# Fitting a minibinder around a transporter's tyrosine

A tyrosine sits on one helix of our target, an ABC-type xenobiotic transporter, with arginines and a lysine nearby and an acidic loop to one side. We will follow a 64-residue helical minibinder against that surface. All structures and binding effects here were computed, and none was measured in a laboratory.

The target sequence was: MSGNLAIHADGLRKSYAGPGGEVEAVRGLGLSVEKGEFFGLLGPNGAGKSTTIGMLTTMVRPTAGRAEVCGLDVAADAVAVKRRIGVVAQDNTLDIELTVAENLEFRGRYFGLGRRDARARSQALLGLFGLTDRARARVFELSGGQLKRVMIARALVHAPDVLFLDEPTAGLDPQSRIHLWDILRGLQSEGQTILLTTHYMEEAETLCDRLAVIDHGRVLACDSVKALRESIGAETVVTLVYEGGTFDLAAVRAMARADRVEAADGQVRVFAKDADGVLSDLVALAAKAGLTVVDASQISPSLETVFLTLTGREFRE

The starting binder was: MTEKEKKLAYNIKNLRIELANFKEFGELFGNDKTPLGKEIMRDLTPSFKKRIAKLAKRVIKSAQ

Modelled complex:
């Protein structure tokens, strides 16, 4: 495995026995995640996300294919893999007989920290996650957002090489979701490798460096959000509303990234597959022409459009 | 589900969580013969057993 890869899967398969015969949940999945990358698995419920994360975290045995985490085979080296990863399940996994602080301290001891070090590590993580005031709380006293933050903090106690998050914001209110996103971005900015599963398009767009679009147990596409949009030919629409004269449309059409230009009374619209700099260029052209900019907007295609284009059907959340 | 059934299900879920954690603990440290691994086994096994016993009692009580 490349020294820069945190995760590598090749031809990964999982089948289950069922009443109607064998059901293939994952059908030859390949992916690679680099160290320090925030990577997403995006797809509808039932697409194979949970089974994939289960195989990568050693909870599900592959039927065929191979996967490595930190250069360790998930099937042959399961114990060694478990020591190198943190896993945050969708449902609660905290011990309800322990306080918040005790859940973290016990986990530190579990991974070989001495008593003093486990306590110090736990206190630092509670501070980082804004949970210091909740250290003595019981699990049932936590809000859903607090519960998730404690679960993530506990998964970090042993300083894992890779953090796995299974639907981390499912069921959270919008403010709690945004708060958790800020924490996750902070972890990534410090070099934490993260693999996240989600069926929320905005979550994938907001957090991930790259993502794999998964459906029916297969990876349909894998790239950055920007590259995925570009691959389907979807265009961003940049609109400038102005007063005080006539816009030079020849100059607008001469812009390198203006794929198509429409003009109406007091408005110009630029359609661009790559809209970087288009709005600022339009504003500069307006200023040069002595026009007053009244309004501006930029509308980009969504990952829902990408999914529909790849599958021919709507994304169901 | 009735409230009684919800409480039973909640208690069963939490017992299952700690049983799975204890199984994983045994997988990680059951054959670790280093001094640190032995210390971890000695220190934490009683805590696991005590907490699992408490959870089992909750299940029994909620099932009455």
């Amino acid at each position: 495995m490349s020294g820069n890869l945190a995760i590598h899967a090749d031809g990964l398969r999982k089948s289950y026995a069922g009443p109607g015969g064998e059901v293939e949940a994952v059908r030859g999945l390949g992916l690679s995640v680099e160290k320090g990358e925030f990577f997403g698995l995006l797809g509808p419920n039932g697409a194979g996300k949970s089974t994939t994360i289960g195989m990568l975290t050693t909870m599900v045995r592959p039927t065929a294919g191979r996967a490595e985490v930190c250069g360790l085979d998930v099937a042959a080296d399961a114990v060694a893999v478990k020591r190198r990863i943190g896993v945050v399940a969708q449902d609660n996994t905290l011990d309800i007989e322990l306080t918040v602080a005790e859940n973290l301290e016990f986990r530190g001891r579990y991974f070989g920290l001495g008593r003093r070090d486990a306590r110090a590590r736990s206190q630092a993580l509670l501070g980082l996650f804004g949970l210091t005031d909740r250290a003595r709380a019981r699990v049932f006293e936590l809000s859903g957002g607090q519960l998730k933050r404690v679960m993530i903090a506990r998964a970090l106690v042993h300083a894992p090489d890779v953090l796995f998050l299974d639907e981390p914001t499912a069921g959270l209110d919008p403010q709690s979701r945004i708060h958790l996103w800020d924490i996750l971005r902070g972890l990534q900015s410090e070099g934490q490798t993260i693999l996240l599963t989600t069926h929320y398009m905005e979550e994938a767009e907001t957090l991930c460096d790259r993502l794999a679009v998964i459906d029916h147990g297969r990876v349909l596409a894998c790239d950055s959000v920007k590259a995925l949009r570009e691959s389907i030919g979807a265009e961003t629409v940049v609109t400038l509303v102005y007063e005080g004269g006539t816009f030079d449309l020849a100059a607008v059409r001469a812009m390198a990234r203006a794929d198509r230009v429409e003009a109406a009374d007091g408005q110009v619209r630029v359609f661009a597959k790559d809209a970087d700099g288009v709005l600022s260029d339009l504003v500069a052209l307006a200023a040069k022409a002595g026009l007053t900019v009244v309004d501006a907007s930029q509308i980009s295609p969504s990952l829902e459009t990408v999914f529909l284009t790849l599958t021919g059907r709507e994304f169901r959340e | 589900m009735t409230e009684k059934e919800k409480k039973l299900a909640y208690n069963i879920k939490n017992l299952r969580i700690e049983l799975a954690n204890f199984k994983e603990f045994g997988e990680l440290f059951g054959n670790d013969k280093t001094p640190l691994g032995k210390e971890i086994m000695r220190d934490l096994t009683p805590s696991f057993k005590k907490r699992i016993a408490k959870l089992a009692k909750r299940v029994i009580k909620s099932a009455q």

That tyrosine is the target's Y110, and binder helices 1 and 2 both reached it. Each design added a mutation to the template, meaning the best binder so far, and was judged against it.

## The edges near I96 and R109

We begin with Y10->F, for which the predicted result was essentially no change in binding. On helix 1, the binder's tyrosine had only grazed the target's I96 and F140, while phenylalanine settled against I96. Elsewhere, binder E39 gained a salt bridge to target R109. The hydroxyl appeared dispensable, but removing it brought no advantage, so the template stayed.

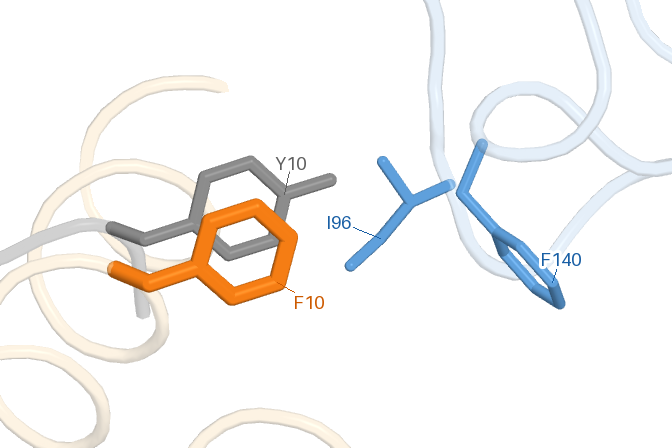
Y10->F beside target I96 and F140, with the old side chain in gray, the new one in orange and target residues in blue. Throughout, dashed lines are the polar contacts of just the one model drawn; the discussion ignores those that don't recur across predictions.

In the modelled complex, the D43->E variant bound about as favorably as the template. This helix 2 aspartate already formed a salt bridge with target R109, and the longer glutamate reached R115 too. Other contacts came and went along the binder, perhaps offsetting that gain. Either acid suited these arginines, and D43 remained.

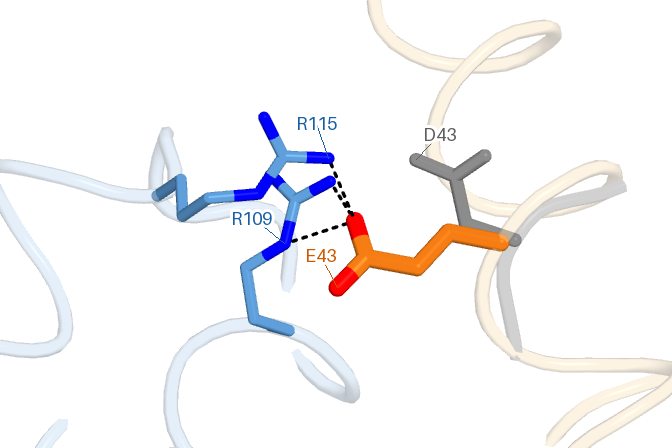
D43->E with target R109 and R115.

## Y110, K82 and the adjoining loop

Next came a binder carrying E24->I, which was predicted to fall far short of the template. The helix 1 glutamate had lain against target Y110 and hydrogen-bonded to it. With isoleucine, the binder could not be placed reliably, so there were no new contacts to inspect. A branched hydrocarbon may be a poor fit for this polar spot near target K82. The mutation was dropped.

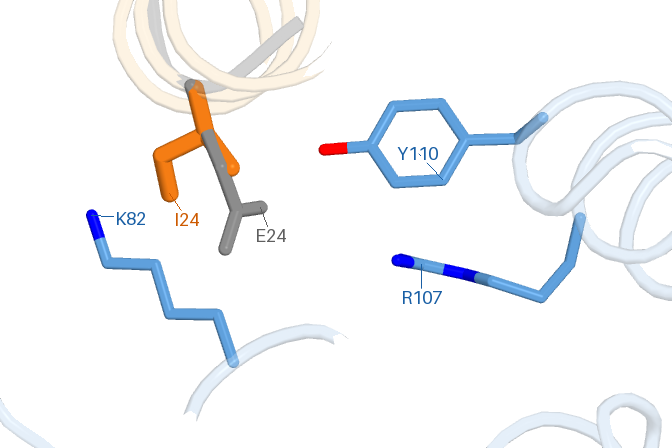
E24->I laid onto the earlier design's pose, with target K82, R107 and Y110.

Introducing F29->H greatly increased the predicted affinity. The binder's phenylalanine, also on helix 1, had rested against target Y110, whereas histidine hydrogen-bonded to that residue's backbone. Binder S47 also came against target F106. Histidine keeps a flat ring but adds polar nitrogens, which probably let it satisfy a backbone group that phenylalanine could not. This design became the template.

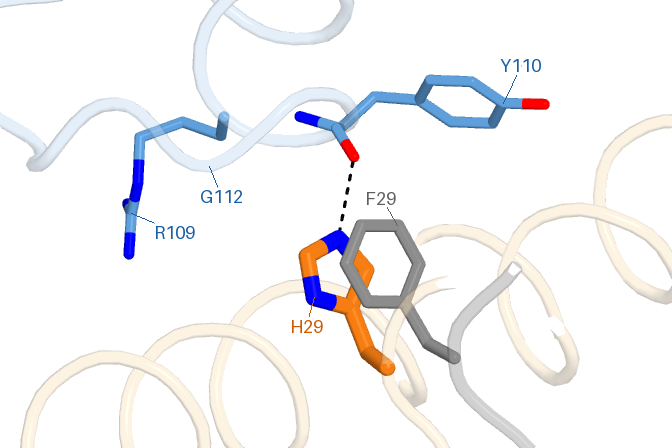
F29->H with target R109, Y110 and G112.

The E27->K variant was predicted to associate about as readily as that new template. By then, binder E27 only brushed target V79 and K82, and lysine found no lasting partner. You might expect a penalty for placing a positive charge near K82, and binder E24 did lose its contacts with K82 and Y110. The contacts did not explain this tolerance, though they suggested that E24's hydrogen bond was not the whole story behind E24->I. E27 stayed.

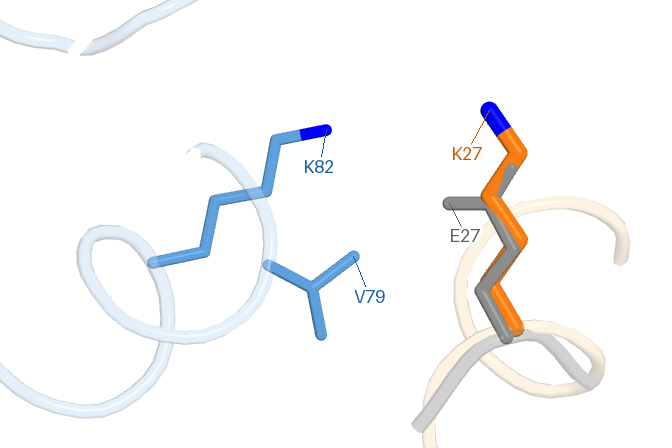
E27->K with target V79 and K82.

With L36->A, the computed result was again little change in binding. This helix 2 leucine had skimmed the target's loop glycines G112 and G114, and alanine made no persistent contact. Binder E24 lost a salt bridge to K82. The leucine had probably contributed little, and the template was left alone.

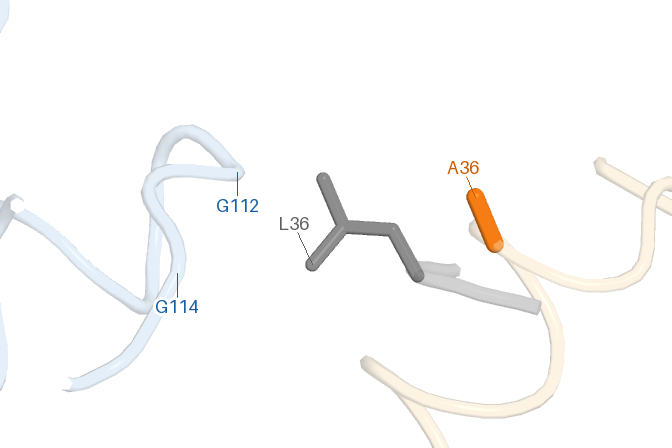
L36->A with target G112 and G114.

## The loop bearing D95 and I96

In the modelled complex, the E18->Q variant bound more favorably than the template. On helix 1, the glutamate had pressed against target D95, putting negative charges close together. Glutamine has nearly the same shape without the charge, and it kept the contact. Relief of that repulsion was the likely benefit, even though binder S47 eased away from F106. Q18 was carried forward alongside H29.

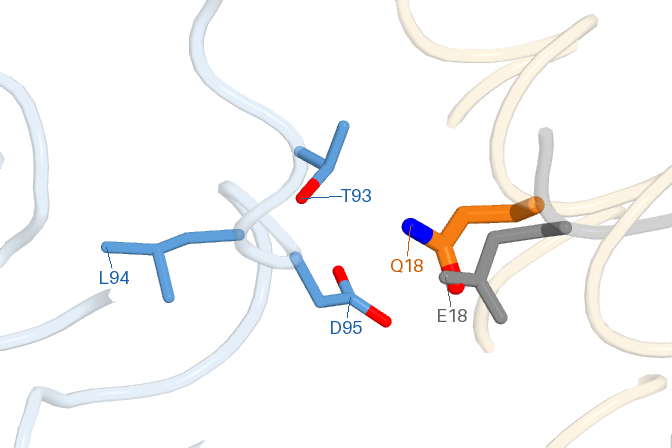
E18->Q with target T93, L94 and D95.

A binder carrying Y10->R roughly matched the template in predicted binding. The tyrosine now lay against target I96, and arginine gave up that contact without settling on another. Together with the earlier phenylalanine, this suggested that binder position 10 carried little of the load. Y10 was retained.

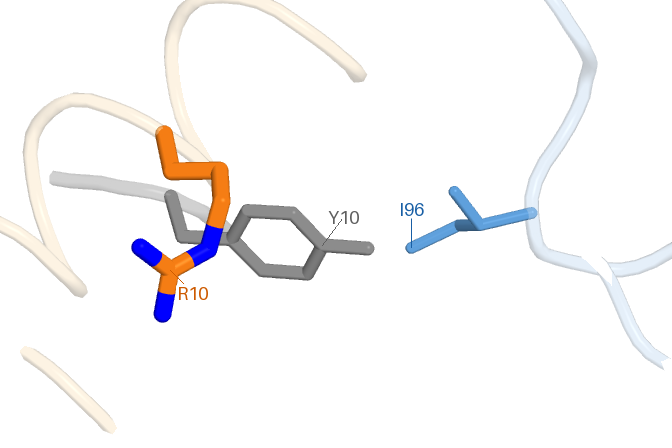
Y10->R with target I96.

## Either side of Y110

Introducing L28->E left the predicted affinity about the same. The helix 1 leucine had nestled against target R83 and Y110, with its backbone hydrogen-bonded to R83. Glutamate instead touched V79, formed a salt bridge with K82, and both touched and hydrogen-bonded to Y110. Meanwhile, binder E24 lost its hold on Y110 and binder E27 its bridge to K82. The new acid seemed simply to take over its neighbors' jobs, and L28 stayed.

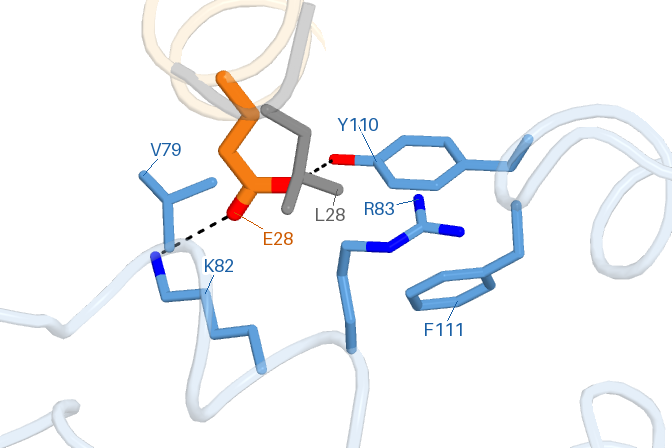
L28->E with target V79, K82, R83, Y110 and F111.

The N21->Y variant was predicted to associate more readily than the template. In the middle of helix 1, the small asparagine had scarcely reached target T93 and Y110. Tyrosine lay against T93, R107 and Y110 and hydrogen-bonded to T93 and R154, while its backbone bonded to Y110. Further away, binder K13, E39 and R58 gained contacts with target D91, R109 and I96, respectively. The larger side chain plausibly filled space that asparagine had left open. Y21 joined H29 and Q18 in the template.

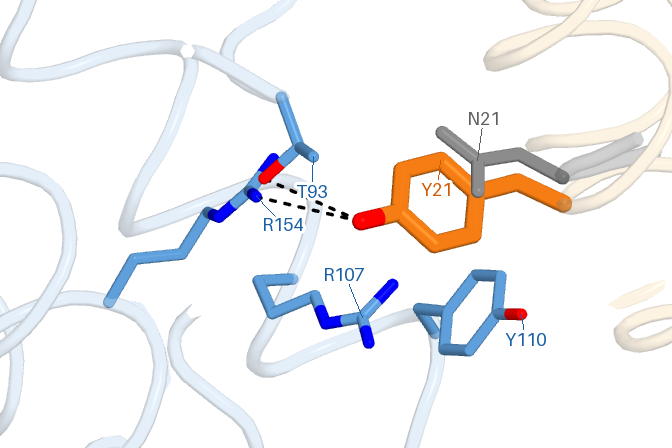
N21->Y with target T93, R107, Y110 and R154.

For S47->F, the predicted result was weaker binding. This helix 2 serine had made only glancing contact with target F106, and phenylalanine leaned on both L98 and F106. Locally, that looked like a good hydrophobic match. But over on helix 1, K13 lost its salt bridge to target D91, Q18 its contact with D95, and Y21 its packing against T93. The added bulk may have levered that helix away from the loop. Serine was kept.

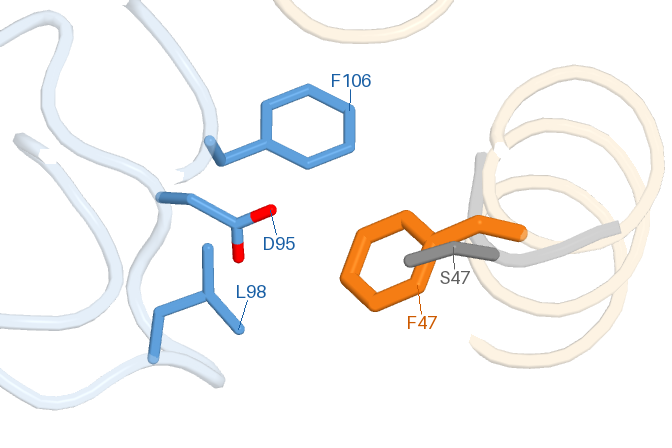
S47->F with target D95, L98 and F106.

## Along the middle of helix 1

In the modelled complex, the Y21->F variant bound about as favorably as the template. Without the hydroxyl, the hydrogen bonds to target T93 and R154 disappeared. The ring still lay against T93, R107 and Y110, and the backbone bond to Y110 survived. This comparison suggested that the earlier gain at binder position 21 came mainly from the ring filling space. The template kept its tyrosine.

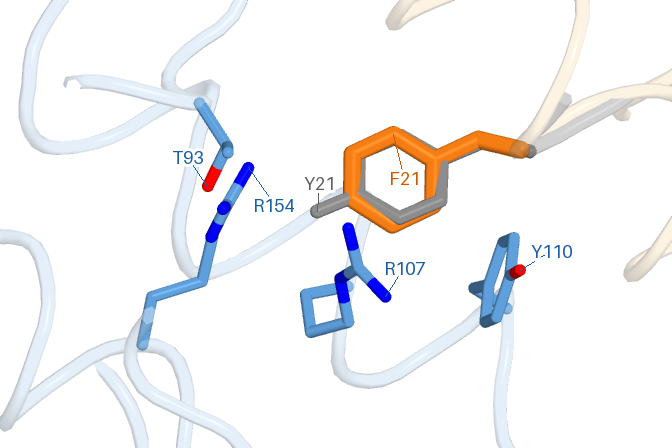
Y21->F with target T93, R107, Y110 and R154.

A binder carrying I17->V was predicted to be on a par with the template. Valine, one carbon smaller, touched target T93 just as isoleucine had. Nearby, binder K13 traded its salt bridge with D91 for a hydrogen bond to the backbone of target N92, and binder Y21 gained a hydrogen bond to R107. Either branched side chain seemed adequate, and I17 remained.

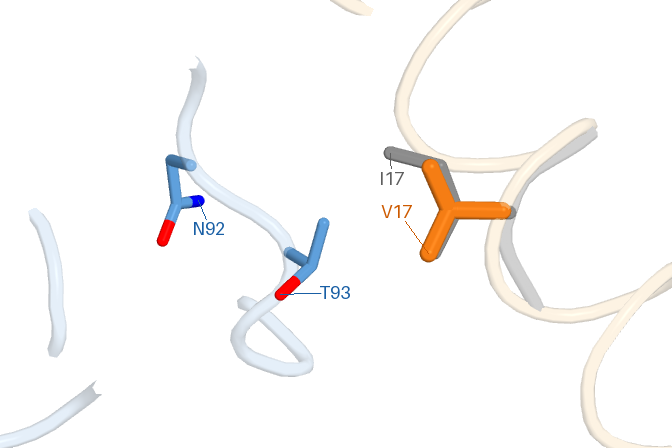
I17->V with target N92 and T93.

Introducing F25->E sharply decreased the predicted affinity. The binder's phenylalanine had rested against target Y110, and with glutamate no dependable bound arrangement emerged. The mutation presumably removed an aromatic contact while pushing a charge into a sheltered spot, where shedding water is costly. F25 was retained.

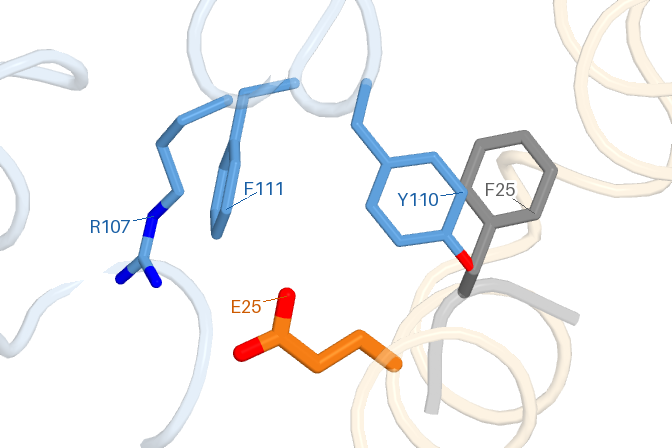
F25->E laid beside target R107, Y110 and F111.

## What the transporter's surface asks for

The best design overall carried E18->Q + N21->Y + F29->H. It was predicted to bind far better than the starting binder, and its interface was modelled with confidence.

Its sequence was: MTEKEKKLAYNIKNLRIQLAYFKEFGELHGNDKTPLGKEIMRDLTPSFKKRIAKLAKRVIKSAQ

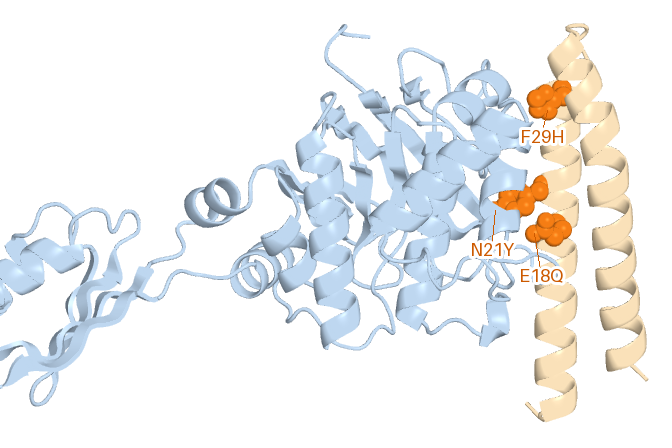
The whole final complex, with the target in pale blue, the binder in pale orange and side chains that differ from the start as orange spheres.

The predictions favored surrounding target Y110 with a mixture of rings and polar groups. On the binder, that meant an aromatic ring at 21, with or without a hydroxyl, phenylalanine at 25, glutamate at 24, and histidine at 29 to reach the target's backbone. Beside target D95, neutral glutamine at 18 did better than an acid.

On helix 2, either acid at 43 served the target's arginines. Binder L44 and F48 covered target F106, while R51 and R58 paired with target D95 and E97, although those four positions were never varied. Binder positions 10, 17, 27, 28 and 36 tolerated the substitutions tried.

The predictions argued against isoleucine at 24, an acid at 18 or 25, and a bulky ring at 47. They favored a new contact only when the rest of the binder could stay seated around it.